Tuning a nanobody against a Streptomyces STAS domain protein

The chemical problem here is how to cover a mostly helical surface where greasy side chains sit among polar ones. The target, a STAS domain-containing protein from Streptomyces, presents leucine, valine, methionine and aromatic rings alongside serine, threonine and glutamine. A binder has to bury the first group without leaving the second short of hydrogen bond partners.

Target sequence: MTSPASPHHPGAGSLPVIAPQGEFDYGSVPWLREQIDTAADAHGGVILDAGGITFIDSTVFTLILMTHQRTHLRIANLQPRLAQVFGVYGIDRVLNLYPTVDAARTA

Starting nanobody: QVQLQESGGGLVQAGGSLRLSCKASGISLSIFVSTWYRQAPGKERELVALILPDGVTYTVDSVKGRFTISRDNVQNTVYLEMNNLKPEDTAVYYCNAKRFGSGDDYWGQGTQVTVSS

Predicted structure:
């Protein structure tokens, strides 16, 4: 019998924060995926500060949903219009959304 | 005229399987987000599963591993394969198609699924 693995539950305060700025679309997916993957692989999750995100298309929407399913993703400061997009598909209650980065760190 | 037509519901014993179909006319489902919702009596309508235009899917935790959404672009039909059904899956199931970033939002009339113990 192998020893039980130690529980690993990094506090949200230890998660890296990435804060992309601007409009995000198909051309942005590789860069944004790399930022997320690097952070998530090193820390078991990531806080996405979405306060500077002004537009996403369906490919970025897909990336966010895939990321949620793959790792511990917390999303802070999501602009109201983008929050409405997630609400249209009923995933706003599925995603870990926070009004601020500080709230995302302390949850 | 756009129409979504669900079929495949019915009465089934717990542990059984059903496949729901949602056939579309007047639109091509290949460019829509297609979604199954369900509504049990006295409860709010809830998301069950969705499939994006590029084929990426999401299934809620309560049915993950038991339900699978898929789409056949030739038949213009989205499916919900439901296995290992439980009485709590009893609901009216609705098909929905929305085009990302537009006001296009279409609903079927629903199909009843009843799972008996």
């Amino acid at each position: 019998m192998t020893s039980p693995a130690s529980p690993h539950h990094p506090g949200a305060g230890s998660l890296p924060v990435i804060a992309p700025q601007g409009e995000f679309d198909y051309g942005s997916v590789p860069w944004l995926r790399e930022q997320i993957d690097t952070a998530a692989d090193a820390h078991g999750g990531v806080i996405l500060d979405a306060g500077g995100i002004t537009f996403i298309d369906s490919t970025v929407f897909t990336l966010i949903l895939m990321t949620h399913q793959r790792t511990h993703l917390r999303i802070a400061n999501l602009q109201p219009r983008l929050a409405q997009v997630f609400g249209v598909y009923g995933i706003d209650r599925v995603l870990n959304l926070y009004p601020t980065v500080d709230a995302a760190r302390t949850a | 005229q756009v129409q979504l037509q669900e079929s495949g519901g019915g009465l089934v014993q717990a542990g059984g399987s059903l496949r729901l179909s949602c056939k579309a006319s007047g639109i091509s489902l290949s460019i829509f987000v297609s979604t199954w919702y369900r509504q049990a009596p006295g409860k709010e309508r809830e998301l069950v599963a969705l499939i994006l235009p590029d084929g990426v899917t999401y299934t809620v935790d309560s049915v993950k591993g038991r339900f699978t959404i898929s789409r056949d672009n030739v038949q213009n039909t989205v499916y919900l394969e439901m296995n290992n059904l439980k009485p709590e899956d009893t609901a009216v199931y609705y098909c929905n198609a929305k085009r990302f970033g537009s006001g296009d939002d279409y609903w079927g009339q629903g199909t009843q699924v009843t799972v008996s113990s």

All structures here are computed, and every verdict comes from a predicted interface score, not a measured affinity. Numbering is sequential along each chain rather than by an antibody scheme. Each step mutates the template, meaning the best design so far, and is compared with it.

1. S28->P leaves predicted binding about the same. Neither serine nor proline makes a lasting contact with the target from this CDR1 position. Proline restricts the backbone, but that brings no evident benefit here, and the template keeps S28.

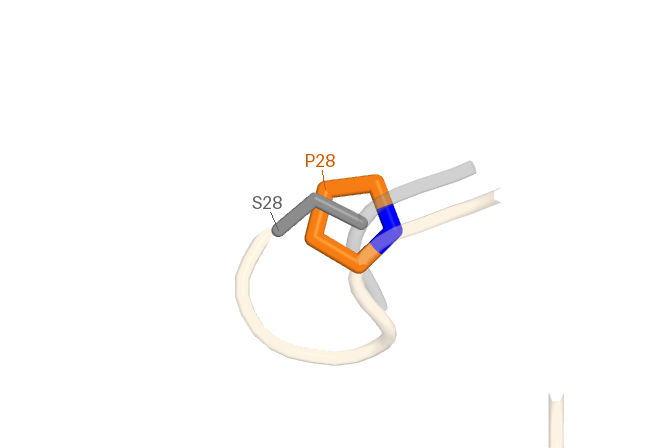
S28->P, with no target residue near enough to draw; close-ups show the old side chain in gray, the new one in orange and target residues in blue. Dashes in these pictures mark polar contacts in a single prediction; some don't hold up in repeat predictions, and the text doesn't count them.

2. T57->D, in CDR2, is level with the template by the score. The threonine only grazes target Q69, while the aspartate variant forms a backbone hydrogen bond to it. Such a bond does not need the new carboxylate, and it brings no net gain, so T57 stays.

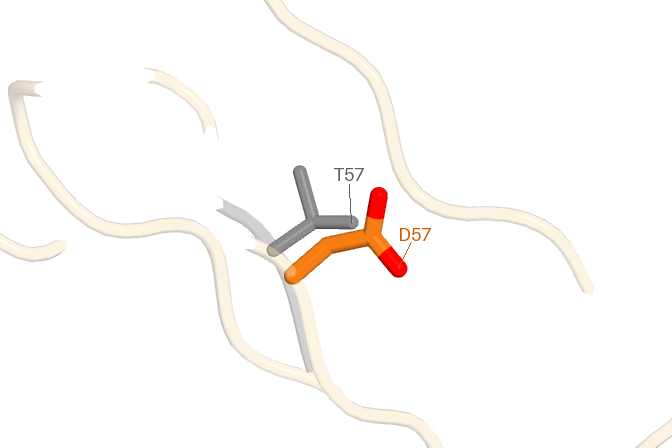
T57->D, with no target residue close enough to be drawn.

3. Y58->R is predicted to bind far worse. This CDR2 tyrosine lies against target L65, Q69 and V94, and with arginine the model cannot place the nanobody reliably. Trading a broad ring for a flexible, charged chain probably suits this largely nonpolar patch poorly. Y58 is retained.

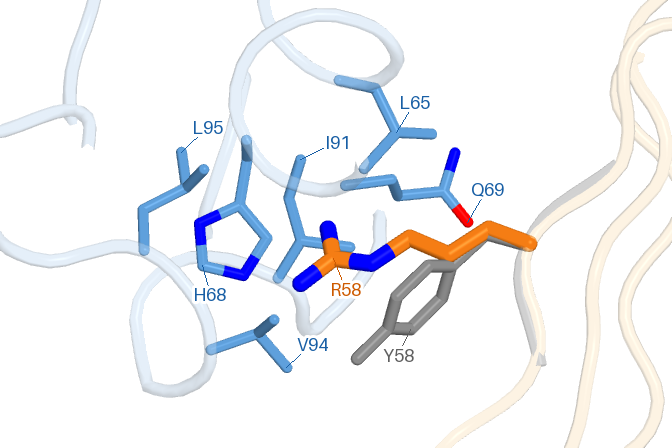
Y58->R laid onto the template's pose, with target L65, H68, Q69, I91, V94 and L95.

4. With K98->R in CDR3, the design is predicted to bind better. Arginine rests against target V88 and Y89, just as lysine does, and the nanobody's framework Y37 gains a hydrogen bond to the backbone of Y89. The flat guanidinium group may fit this surface more snugly while keeping the positive charge. This variant becomes the template.

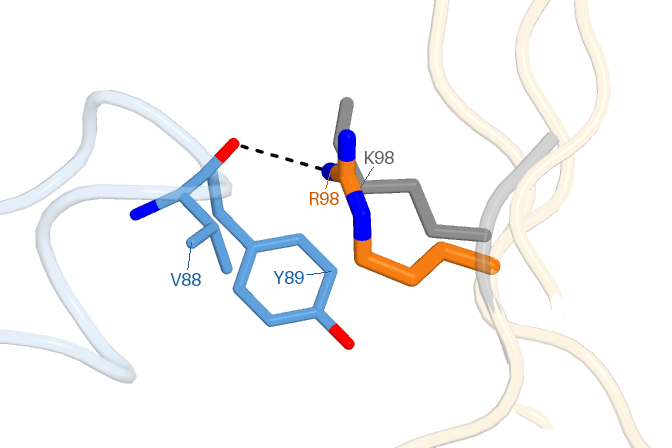
K98->R beside target V88 and Y89.

5. Y58->S is far inferior by the score. The tyrosine's contacts with target L65, Q69 and V94 give way to an uncertain binding geometry. Serine keeps a hydroxyl and adds no charge, so the likely loss it shares with arginine is the ring. The template is unchanged.

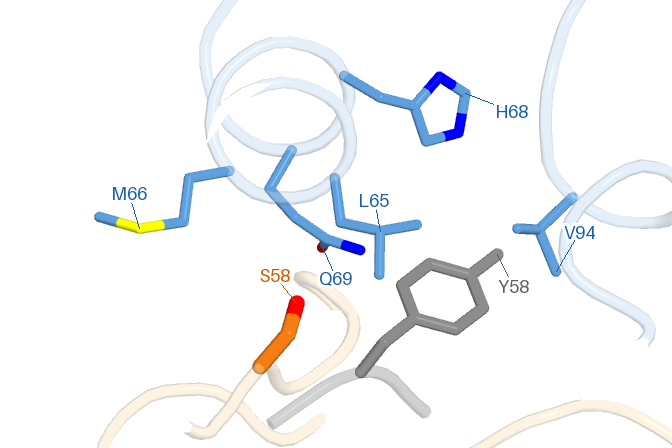
Y58->S with target L65, M66, H68, Q69 and V94.

6. Y58->R, now on the template carrying R98, is again predicted to bind far worse. No dependable arrangement emerges to replace the tyrosine's fit against target L65, Q69 and V94. The gain in CDR3 does not compensate, and Y58 stays.

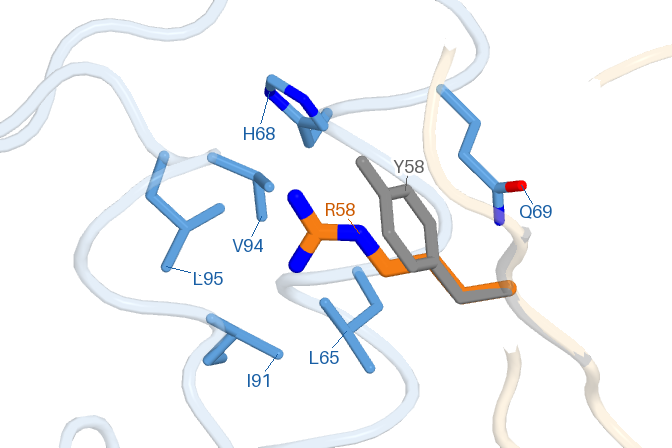
Y58->R overlaid on the template's pose, near target L65, H68, Q69, I91, V94 and L95.

7. D104->E makes no appreciable difference to the score. The mutation lengthens an acidic CDR3 side chain by one methylene, but neither version engages the target consistently. The template keeps D104.

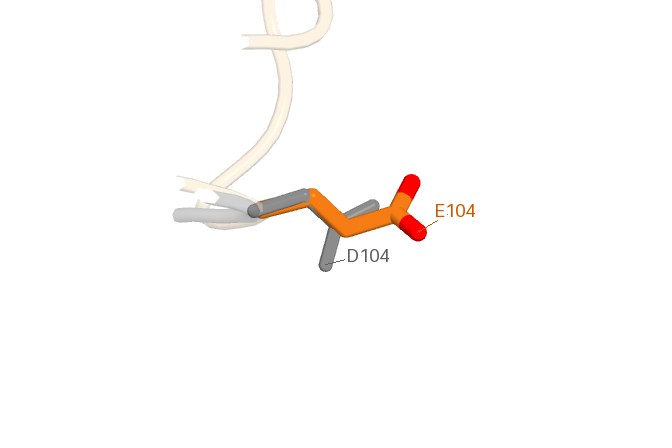
D104->E, with no target residue within drawing distance.

8. L52->A, in CDR2, is superior by the score. Leucine sits against target F61 and T62, whereas alanine only brushes T62. Meanwhile the nanobody's L50 gains contact with target L65. One reading is that removing bulk lets the neighboring leucine settle onto the helix, which is worth more than the contact given up. A52 joins R98 in the template.

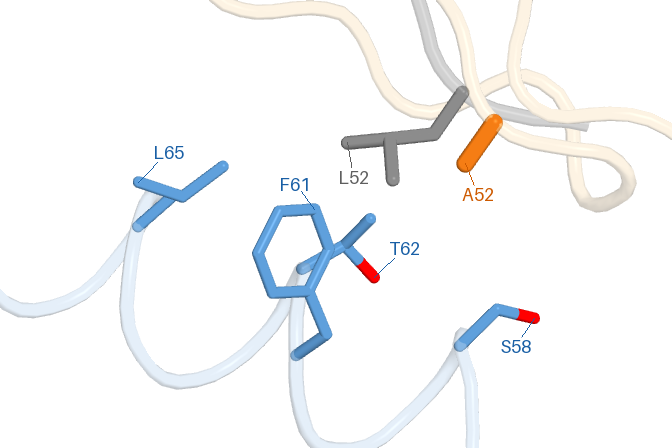
L52->A facing target S58, F61, T62 and L65.

9. For S34->T, predicted binding is essentially unchanged. This CDR1 position has no persistent target contact before or after, so the added methyl has no apparent partner. S34 remains.

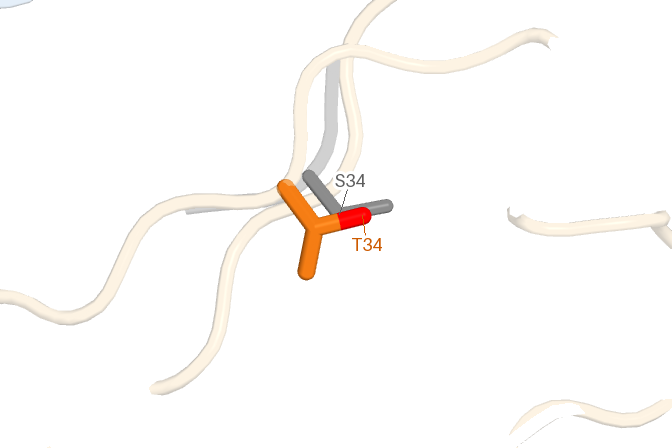
S34->T, with no target residue close enough to show.

10. L50->W is predicted to bind far worse. The CDR2 leucine nestles against target F61 and L65, and with tryptophan the model finds no convincing placement. The rigid indole is hydrophobic but probably too large for this space. The template keeps L50.

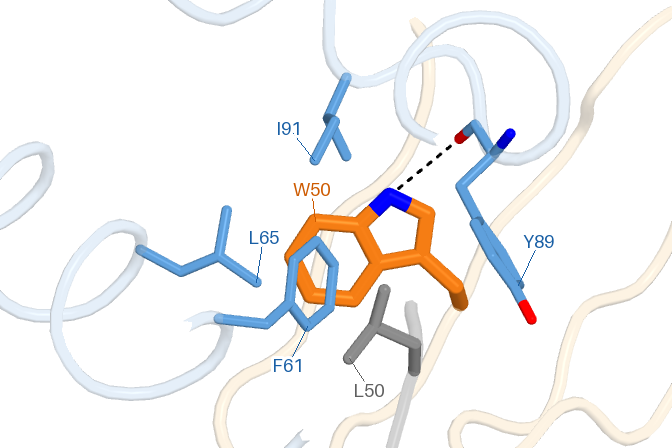
L50->W with target F61, L65, Y89 and I91.

11. D104->E, this time with A52 present, again scores about even with the template. Position 104 still makes no stable contact with the target. The nanobody's R98 picks up a hydrogen bond to the backbone of target V88, but the score hardly responds and the mutation is not kept.

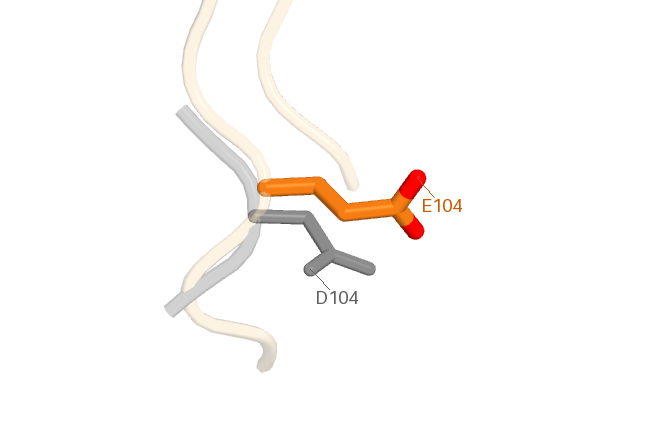
D104->E, again with no target residue near enough to draw.

12. F100->Y, in CDR3, is far inferior by the score. Phenylalanine fits among target I56, D57, S58, F61, V85 and Y89, while the tyrosine variant has no trustworthy docked position. The only addition is a hydroxyl, which suggests that the pocket lacks either room or a hydrogen bond partner for it. F100 stays.

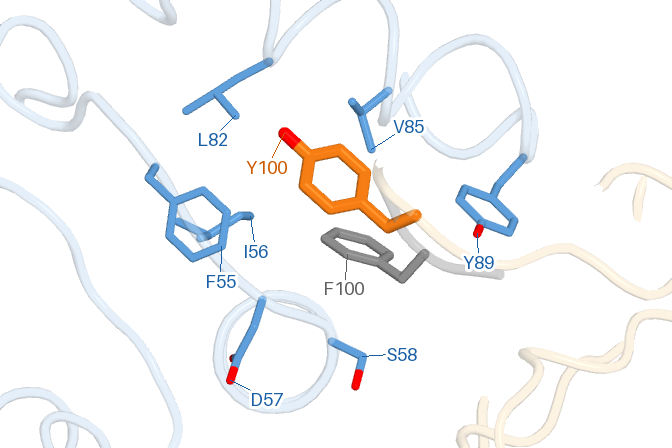
F100->Y laid onto the template's pose, among target F55, I56, D57, S58, L82, V85 and Y89.

13. With T35->I, the nanobody is predicted to bind far worse. The CDR1 threonine makes only glancing contact with target Y89. Isoleucine presses against it more fully, but the binding pose shifts. The extra bulk may push the nanobody off its fit elsewhere, so a closer local contact can be a poor trade. T35 is kept.

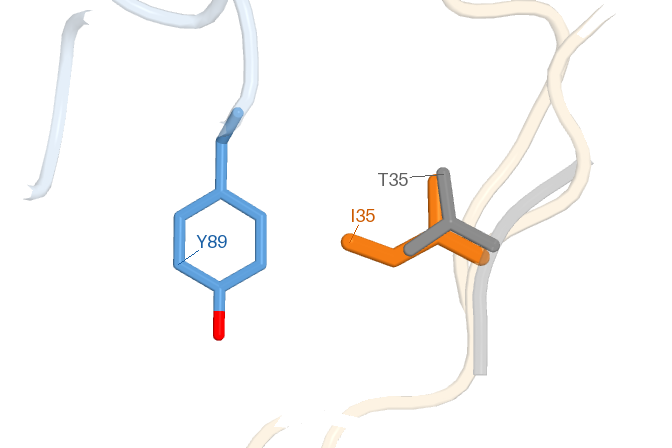
T35->I next to target Y89.

14. F100->I comes out far inferior by the score. Isoleucine still meets target D57, S58, F61 and Y89 but loses I56 and V85. A shorter, branched side chain apparently cannot fill the space that the ring occupies, even though it is hydrophobic. The template keeps its phenylalanine.

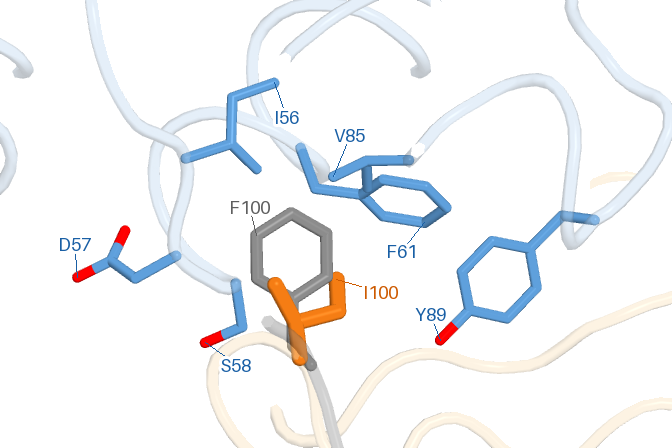
F100->I among target I56, D57, S58, F61, V85 and Y89.

15. F100->M is predicted to bind worse, though by less than the tyrosine or isoleucine variants. Methionine also holds target D57, S58, F61 and Y89 while losing I56 and V85. Two hydrogen bonds appear elsewhere, a backbone one between nanobody T57 and target Q69 and another from nanobody R98 to the backbone of target V88. These, or methionine's flexibility, may soften the loss, but F100 stays.

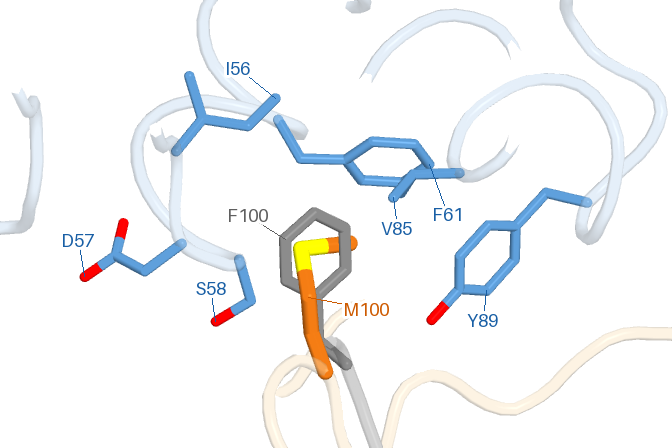
F100->M among target I56, D57, S58, F61, V85 and Y89.

16. Y58->R, on the template with both A52 and R98, is once more far inferior by the score. The nanobody now docks differently. Instead of the tyrosine's partners, target L65, Q69 and V94, the arginine hydrogen bonds to target S14, lies against L15 and H72, and comes near the like-charged R74. These contacts belong to a poorly scoring pose and are not ones to design around. Y58 is retained.

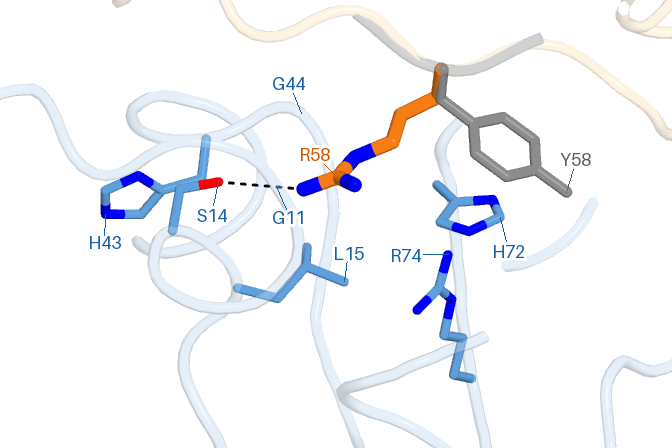
Y58->R with the template laid onto the new pose, near target G11, S14, L15, H43, G44, H72 and R74.

17. L50->F is predicted to bind far worse. Phenylalanine touches target F61 and L65 as leucine does, but the nanobody's Y58 loses its contact with L65. Together with the tryptophan result, this suggests that an aromatic ring at position 50 crowds the interface. L50 stays.

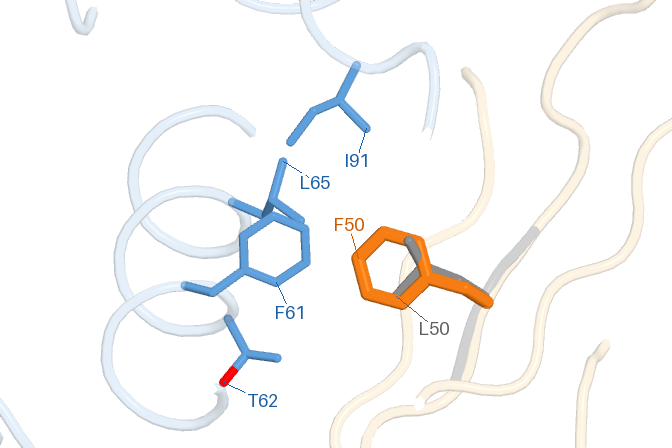
L50->F with target F61, T62, L65 and I91.

The best design overall is the template from step 8, carrying L52->A + K98->R. It is predicted to bind far better than the starting nanobody, although the modelled interface is only moderately confident.

Final nanobody: QVQLQESGGGLVQAGGSLRLSCKASGISLSIFVSTWYRQAPGKERELVALIAPDGVTYTVDSVKGRFTISRDNVQNTVYLEMNNLKPEDTAVYYCNARRFGSGDDYWGQGTQVTVSS

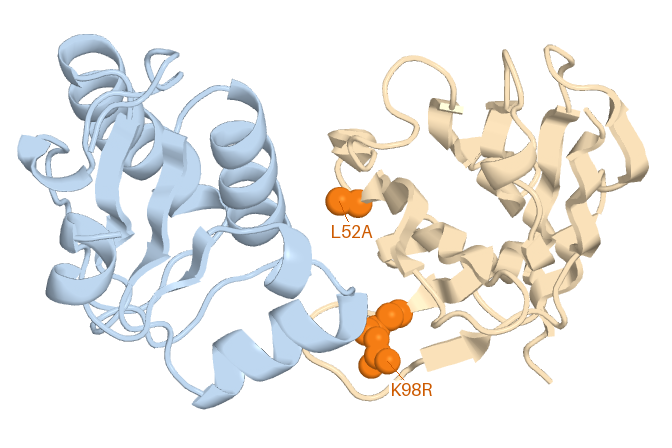
The final complex, with the target in pale blue, the nanobody in pale orange and the side chains that differ from the start as orange spheres.

So what does this target want? The predictions favor two aromatic anchors on the nanobody. One is phenylalanine at 100, filling the pocket formed by target I56, D57, S58, F61, V85 and Y89. The other is tyrosine at 58, lying over target L65, Q69 and V94. Between them, the predictions favor leucine at 50 against target F61 and L65, with a small residue, alanine, at 52. Arginine is preferred to lysine at 98, beside target V88 and Y89.

Several supporting nanobody contacts appear in the final model but are untested by mutation. Y37 hydrogen bonds to the backbone of target V88 and Y89, and it joins V33 against Y89. D54 hydrogen bonds to target T62, and V56 covers T62 and M66.

The predictions argue against arginine or serine at 58, a hydroxyl or an aliphatic replacement at 100, aromatic bulk at 50 and isoleucine at 35. The mutations tried at 28, 34, 57 and 104 make little difference. Overall, the modelled interface favors side chains that fit their space and leave room for their neighbors over ones that simply add hydrophobic surface.